Antibody variants against YoeB

The target is the bacterial putative mRNA interferase YoeB: MAGQIIYIDNLKIKKTLKRINELIKDIERNGALNGIGKSEALKYRKGFSRRIDESNRLVYAIDENGVLWIISCRGHY

The starting antibody Fv, with VH and VL each numbered sequentially, is: VH: QVQLVQSGAEVKKPGASVKVSCKASGYTFTNSYIHWVRQAPGQGLEWMGYISIRYGTTKYNEKFKGKATMTSDTSASTAYMELSSLRSDDTAVYYCARAYFVSPKMDYWGQGTTVTVSS VL: DIVMTQSPSTLSASVGDRVTITCKASQSVIWVLAWYQQKPGKAPKLLISDADTLQSGVPSRFSGSGSGTEFTLTISSLQPDDFATYFCQQYNEIPYTFGQGTKLEIK

Computed backbone of the complex, before any changes:
């Protein structure tokens, strides 16, 4: 049981990690709001999101120096 | 201290082209986007587009596609905007402005370059 | 394109007055809005970003507020140096767009 759960989670983690890296690279190339993953400003806090998959979005913020901060990789916003 | 210094005023005839330069100093030029904004006489501000200095990717306001070409020379810390097929309604002050790293905000501006197109 | 409409177009006020300038967007820009000051013959200067964030070096008498479609710039105690034209600008979607400007005349 535990071994099967770990294997399935690891495969999903690898696909999810690849997508997250793809989104981060796109943010660096195209900026915070222009790019893949339905980029959008968040309604309830100063931050942005892009779609990882049907259930999860990458939530991030840009500090005063223009540096990218990853806030969350889980949940639908 | 971040500084953007633009090339001098230009007087052109209709049909000519002009290339405006924007030399950056006081920061890591490749960590920025350079935006271009125009202001016709007595008018408001109009966003023309940007170039990512590190990647060379551009985004244009659709209104200026085919009119403006944005480029850069990282070894000279300089961004350029070329306007082609000039018309009298291209007469304006043209500004460059910096957005640092992935920030969308234009925090430092050049002094502006006046382009006058007269027949 | 998102149309940004400022009011008033011209504002006359005295030193020490509290001044408010309004910016309305034709559709929601959430909080993705900036305010600029422009003096004659000069480039615009960024005052406020993200609706309410004061830029470094900008006097604390300037403040911004609002969200969605309606935003305000407030100067709590007008100084002679504040004579200028003020622009709002949305950067929530391309093309980025500016309001038509508000000329603040000090009397």
């Amino acid at each position: 049981m535990a071994g099967q759960i770990i294997y399935i989670d690891n495969l999903k983690i690898k696909k999810t990690l690849k997508r997250i890296n793809e989104l981060i690279k796109d943010i660096e190339r195209n900026g915070a709001l222009n790019g893949i993953g339905k980029s959008e400003a968040l309604k309830y806090r100063k931050g942005f999101s892009r779609r990882i998959d049907e259930s999860n979005r990458l939530v991030y913020a840009i500090d005063e120096n223009g540096v990218l901060w990853i806030i969350s990789c889980r949940g639908h916003y | 201290q971040v500084q953007l210094v633009q090339s001098g005023a230009e007087v052109k005839k209709p049909g000519a082209s002009v290339k405006v330069s924007c030399k950056a100093s006081g920061y890591t030029f490749t960590n920025s986007y350079i935006h271009w904004v125009r202001q016709a006489p007595g008018q408001g501000l109009e966003w023309m587009g940007y170039i990512s200095i590190r990647y060379g990717t551009t985004k244009y306001n659709e209104k200026f596609k085919g009119k403006a070409t944005m480029t850069s020379d990282t070894s000279a810390s300089t961004a350029y905007m070329e306007l082609s097929s000039l018309r009298s309604d291209d007469t304006a002050v043209y500004y460059c402005a910096r957005a640092y790293f992935v920030s969308p905000k234009m925090d430092y501006w050049g002094q502006g370059t006046t382009v006058t197109v007269s027949s | 394109d998102i149309v940004m409409t400022q009011s008033p177009s011209t504002l006359s006020a005295s030193v020490g007055d509290r001044v408010t300038i309004t910016c309305k967007a034709s559709q929601s820009v959430i909080w993705v809005l900036a305010w600029y000051q422009q003096k004659p013959g000069k480039a615009p200067k960024l005052l406020i970003s993200d609706a309410d964030t004061l830029q470094s070096g900008v006097p604390s008498r300037f403040s911004g507020s609002g969200s969605g479609t309606e935003f305000t710039l407030t100067i709590s105690s007008l100084q002679p140096d504040d004579f200028a034209t003020y622009f709002c600008q949305q950067y929530n979607e391309i093309p980025y767009t500016f309001g038509q400007g508000t000329k603040l005349e000090i009397k």

All structures and binding effects described here are predicted by computation, and none has been measured.

1. What happens with aspartate in place of VL Ile30 and proline in place of VL Asp50? The isoleucine rests against target Ala41 and Lys43, while VL Asp50 contacts target Lys46 and hydrogen-bonds to it through its own backbone. The variant is expected to be a weaker binder than the start. Its pose is uncertain, but lost nonpolar contact or a loop constrained by proline could be responsible.

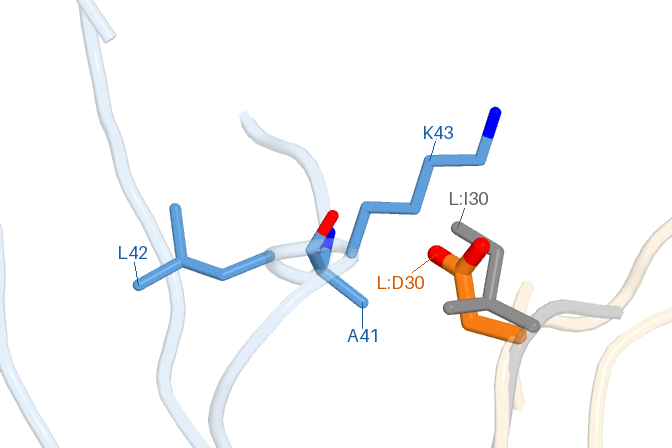
Aspartate (orange) in place of VL Ile30 (gray), overlaid on the earlier pose, with target Ala41, Leu42 and Lys43 (blue). Throughout, dashed lines are the polar contacts of just the one model drawn; the text counts only contacts that most of the models share.

2. How does the design fare with phenylalanine in place of VL Trp31 and isoleucine in place of VL Glu93? The tryptophan lies against target Ala41, Lys46, Gly47 and Phe48 and hydrogen-bonds to the target backbone at Leu42 and Arg45; the glutamate has no steady contact. The pair is predicted to be tolerated, but is not kept. Phenylalanine preserves the packing without the hydrogen bonds, and isoleucine finds no partner, suggesting that aromatic packing does much of the work here.

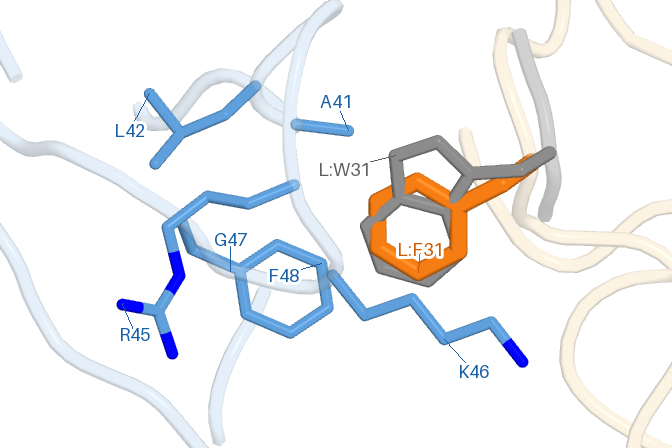
Phenylalanine in place of VL Trp31, with target Ala41, Lys46 and Phe48.

3. What follows from phenylalanine in place of VH Tyr55 and serine in place of VH Phe101? The tyrosine leans on target Glu28 and Arg29, and VH Phe101 on target Gly66 and Val67. The variant is about level by the score, so the start stays. The new ring keeps the tyrosine's packing. Serine hydrogen-bonds to the backbone of target Gly66 while VH Val102 loses its bond there, perhaps an even exchange.

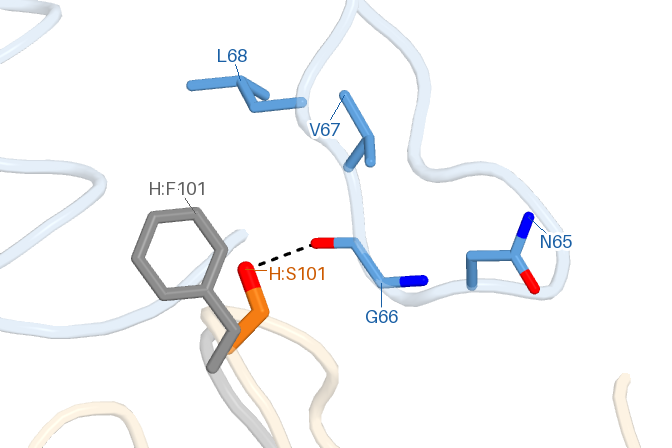
Serine in place of VH Phe101, with target Gly66 and Val67.

4. What about methionine in place of VH Phe101 and alanine in place of VL Trp31? The old rings cover target Gly66 and Val67 and the patch around target Lys46, respectively. This step is predicted to be damaging. No reliable pose emerges, though alanine probably leaves much of the tryptophan's patch uncovered.

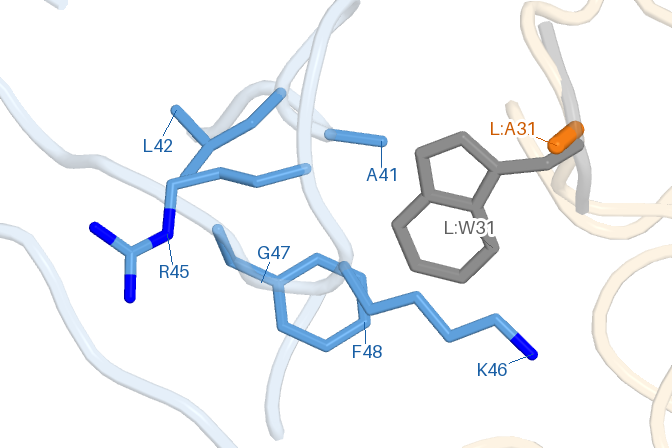
Alanine in place of VL Trp31, with target Ala41, Lys46 and Phe48.

5. What is the effect of valine in place of VL Ile30 and proline in place of VL Ile94? The first isoleucine touches target Ala41 and Lys43, the second target Asn34. The result is inferior by the score. Its contacts cannot be assigned with confidence; valine may fall short, or proline may distort the loop facing target Asn34.

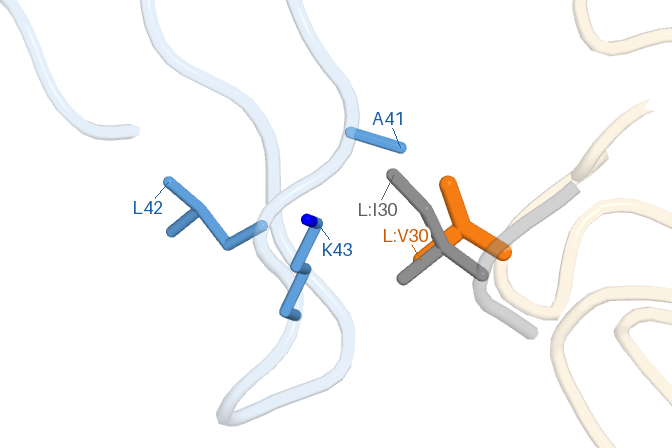
Valine in place of VL Ile30, with target Ala41 and Lys43.

6. How do lysine in place of VL Asp52 and asparagine in place of VL Tyr91 perform? The aspartate forms a salt bridge with target Lys46, and the tyrosine grazes target Leu33. A weaker binder is expected. The placement is uncertain, but repulsion between the lysines is a plausible cause, as is losing the tyrosine's support within the antibody.

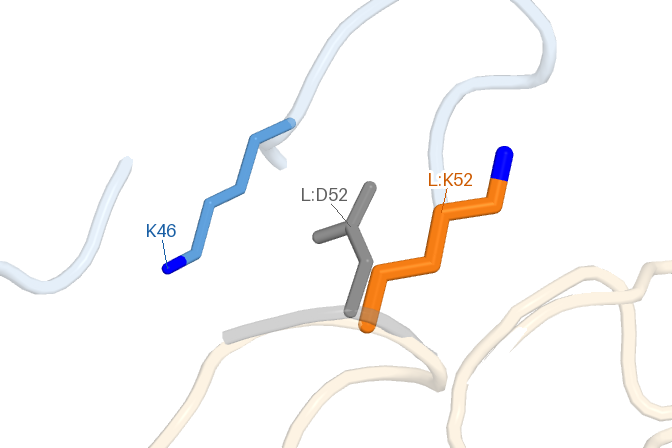
Lysine in place of VL Asp52, with target Lys46.

7. What comes of proline in place of VH Tyr55 and tyrosine in place of VH Ser103? VH Tyr55 sits against target Glu28 and Arg29, while the serine only brushes target Ile62 and Gly66. Together the mutations are predicted to be damaging. With no dependable structure, a bent loop from proline and crowding from the new tyrosine both remain possible.

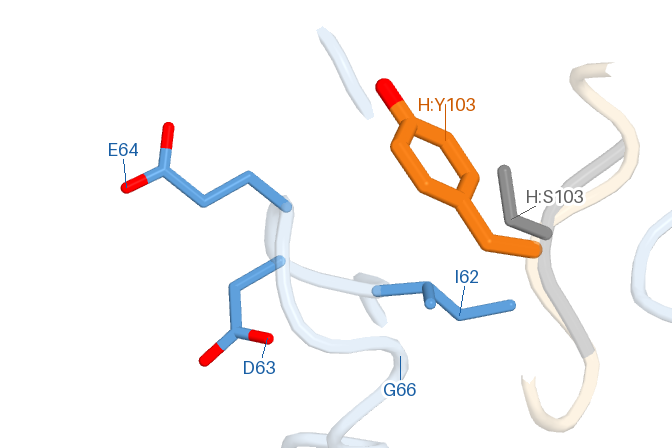
Tyrosine in place of VH Ser103, with target Ile62 and Gly66.

8. What happens with phenylalanine in place of VH Tyr33 and aspartate in place of VH Tyr55? VH Tyr33 hydrogen-bonds to the target backbone from Glu28 to Gly31, and VH Tyr55 covers target Glu28 and Arg29. By the score, the variant is inferior. Its pose is unresolved, but phenylalanine lacks the bonding hydroxyl, and aspartate might repel target Glu28.

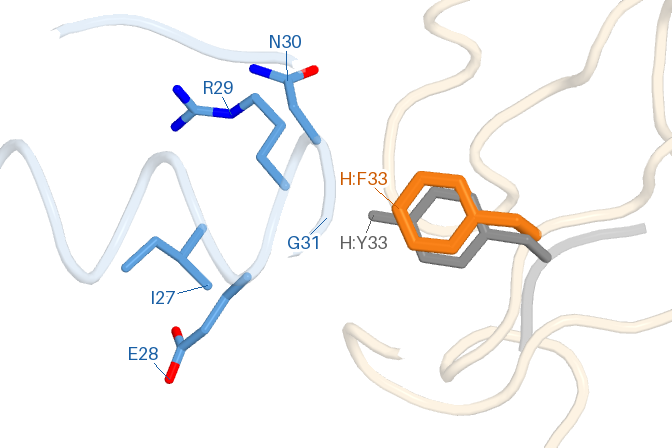
Phenylalanine in place of VH Tyr33, with target Ile27 through Gly31.

9. How does the design respond to glycine in place of VH Phe101 and threonine in place of VL Ile94? The ring meets target Gly66 and Val67, and the isoleucine target Asn34. The variant is expected to bind about as well, and the start remains the best design so far. Both new residues make only faint contact, and VH Thr57 loses its bond to target Arg29. Neither original side chain seems essential.

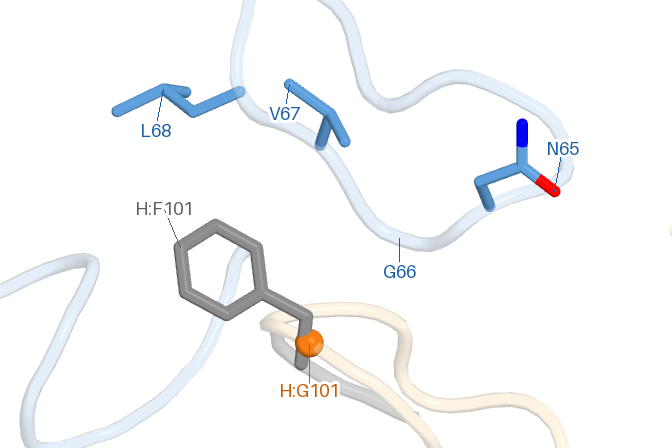
Glycine in place of VH Phe101, with target Gly66 and Val67.

10. What about isoleucine in place of VL Asp50 and glutamine in place of VL Tyr96? The aspartate engages target Lys46, and the tyrosine hydrogen-bonds to target Asn34. This combination is expected to be a weaker binder. No trustworthy pose is available; isoleucine removes negative charge near the lysine, and glutamine may not reach the asparagine.

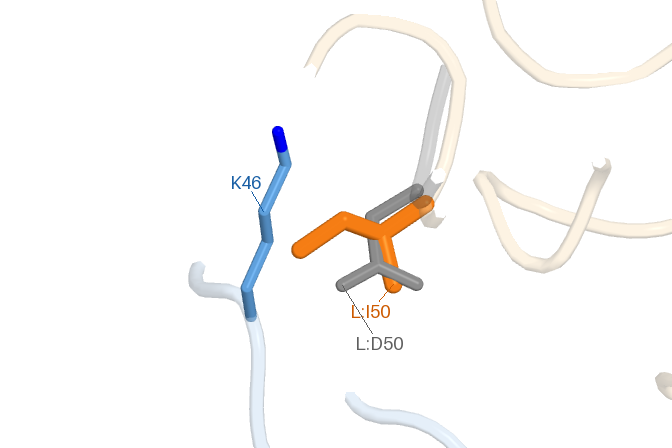
Isoleucine in place of VL Asp50, with target Lys46.

11. What follows from serine in place of VH Tyr50 and threonine in place of VH Val102? The tyrosine hydrogen-bonds to target Asn30 and Asn34. The valine nestles against target Ile27 and Ile62, with backbone bonds to target Ala32 and Gly66. The step is predicted to be damaging. Although the geometry is uncertain, serine is probably too short, and threonine's hydroxyl may suit the nonpolar patch poorly.

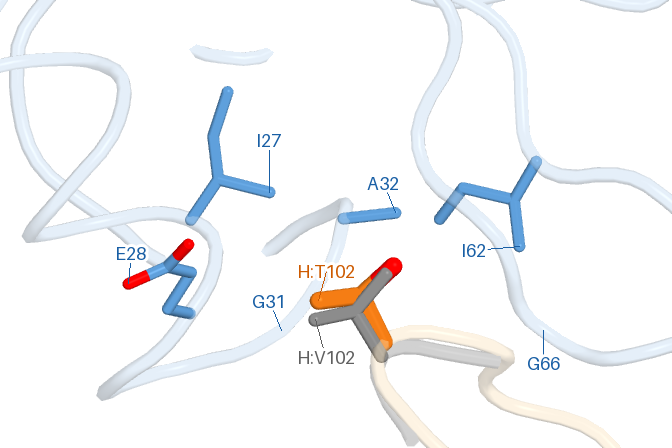
Threonine in place of VH Val102, with target Ile27 and Ile62.

12. What is the effect of glycine in place of VH Phe101 and arginine in place of VL Ile30? The ring touches target Gly66 and Val67, and the isoleucine target Ala41 and Lys43. The variant is expected to be a stronger binder and becomes the best design so far. Arginine keeps the packing and adds a hydrogen bond to the backbone of target Ala41. Glycine hardly meets the target, while VH Lys59 gains contact with target Asn34. Since the same glycine accompanies no gain in step 9, arginine is the likelier contributor, though it is never tested alone.

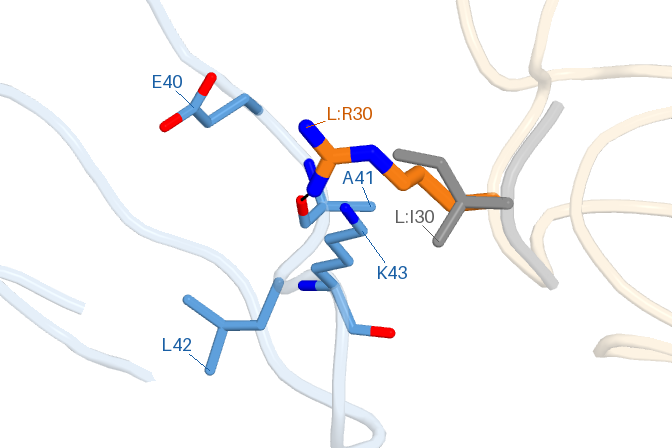
Arginine in place of VL Ile30, with target Glu40 through Lys43.

13. How do arginine in place of VH Ser52 and isoleucine in place of VH Thr57 perform? The serine skims target Arg29, and the threonine hydrogen-bonds to that residue's backbone. The pair is superior by the score and is carried forward. Arginine forms a salt bridge with target Glu28 and bonds to its backbone, while isoleucine lies along target Arg29. These gains apparently outweigh the bonds that VH Tyr33 and VH Tyr50 lose to the target backbone.

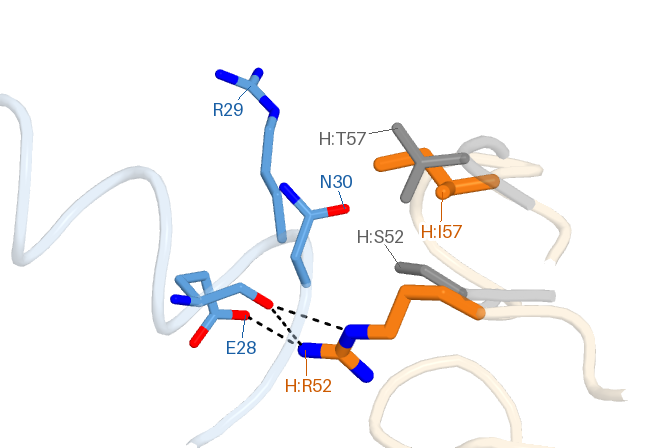
Arginine in place of VH Ser52 and isoleucine in place of VH Thr57, with target Glu28 through Asn30.

14. What comes of tyrosine in place of VL Trp31 and tryptophan in place of VL Asp52? VL Trp31 spans target Ala41 and Lys46 through Phe48, and the aspartate pairs with target Lys46. A much weaker binder is expected, so neither mutation is kept. Tyrosine bonds to the backbone of target Gly47 but loses the contacts with target Leu42, Arg45 and Phe48, and the new tryptophan has no steady partner. New salt bridges, from VL Arg30 to target Glu40 and VL Asp50 to target Lys46, evidently fail to compensate. Because step 2 tolerates a smaller ring, replacing the aspartate may be the greater cost.

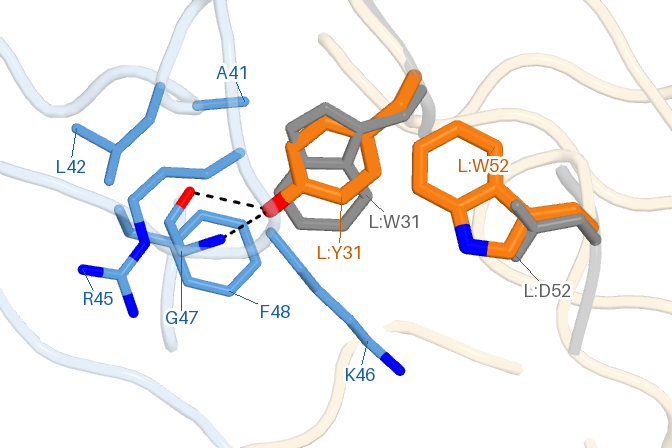
Tyrosine in place of VL Trp31 and tryptophan in place of VL Asp52, with target Ala41, Lys46 and Phe48.

15. What happens with histidine in place of VH Tyr33 and valine in place of VL Ile94? The tyrosine now bonds to the backbone of target Gly31, and the isoleucine touches target Asn34. The mutations are predicted to be tolerated, leaving the best design so far unchanged. Both new residues only graze the target, and VH Tyr50 loses its bond to target Asn34. Added contact from VH Val102 to target Gly31 and Ala32 may offset this.

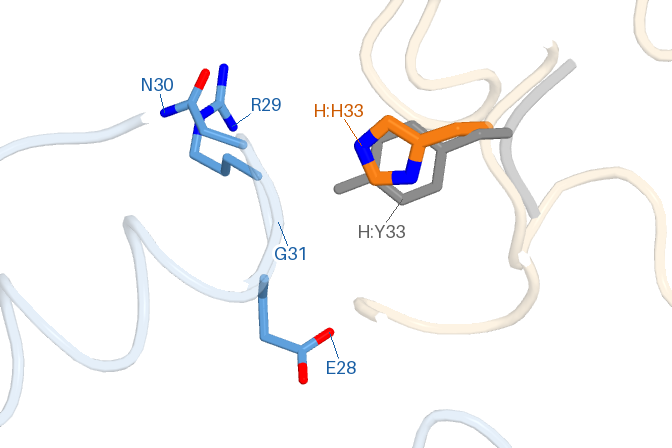
Histidine in place of VH Tyr33, with target Asn30 and Gly31.

16. How does the design fare with phenylalanine in place of VH Tyr33 and arginine in place of VH Lys105? The tyrosine bonds to target Gly31, and the lysine scarcely reaches target Glu64. This step is predicted to be advantageous, and both mutations are kept. Phenylalanine settles against target Asn30 and Gly31, arginine hydrogen-bonds to the target backbone at Ile62 and Asp63, and VH Arg52 adds packing against target Arg29. Either mutation could drive the gain. The result hints that aspartate is the problem in step 8, although the surrounding sequence differs.

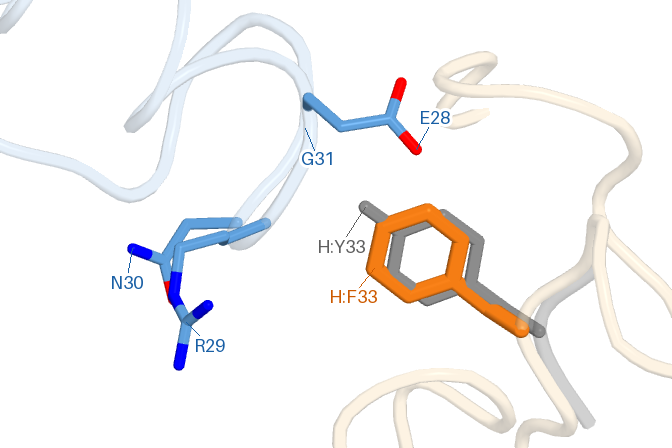
Phenylalanine in place of VH Tyr33, with target Glu28 through Gly31.

The best design overall, from step 16, is far superior to the start by the score and has a confidently predicted interface: VH: QVQLVQSGAEVKKPGASVKVSCKASGYTFTNSFIHWVRQAPGQGLEWMGYIRIRYGITKYNEKFKGKATMTSDTSASTAYMELSSLRSDDTAVYYCARAYGVSPRMDYWGQGTTVTVSS VL: DIVMTQSPSTLSASVGDRVTITCKASQSVRWVLAWYQQKPGKAPKLLISDADTLQSGVPSRFSGSGSGTEFTLTISSLQPDDFATYFCQQYNEIPYTFGQGTKLEIK

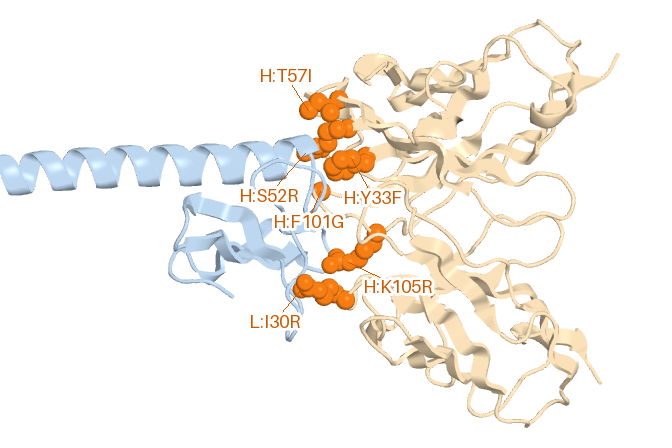
The final complex, with the target pale blue, the binder pale orange and side chains that differ from the start as orange spheres.

The predictions favor complementary charge backed by packing. Target Glu28 and Arg29 suit VH Arg52 and Arg54, an aromatic ring at VH 55 and isoleucine at VH 57. The patch around target Lys46 suits VL Asp50 and Asp52, with tryptophan or phenylalanine at VL 31. Arginines at VL 30 and VH 105 reach the target backbone, and nonpolar VH Val102 covers target Ile27 and Ile62. VH Phe33 meets target Asn30 and Gly31, while VH Tyr50 and VL Tyr96 hydrogen-bond to target Asn34. VH 101 can be as small as glycine.

Because every step pairs mutations, what to avoid is an inference. The predictions disfavor prolines in the contacting loops, loss of the acids near target Lys46, an acid at VH 55, a tiny side chain at VL 31, and shortening the tyrosines that reach target Asn34.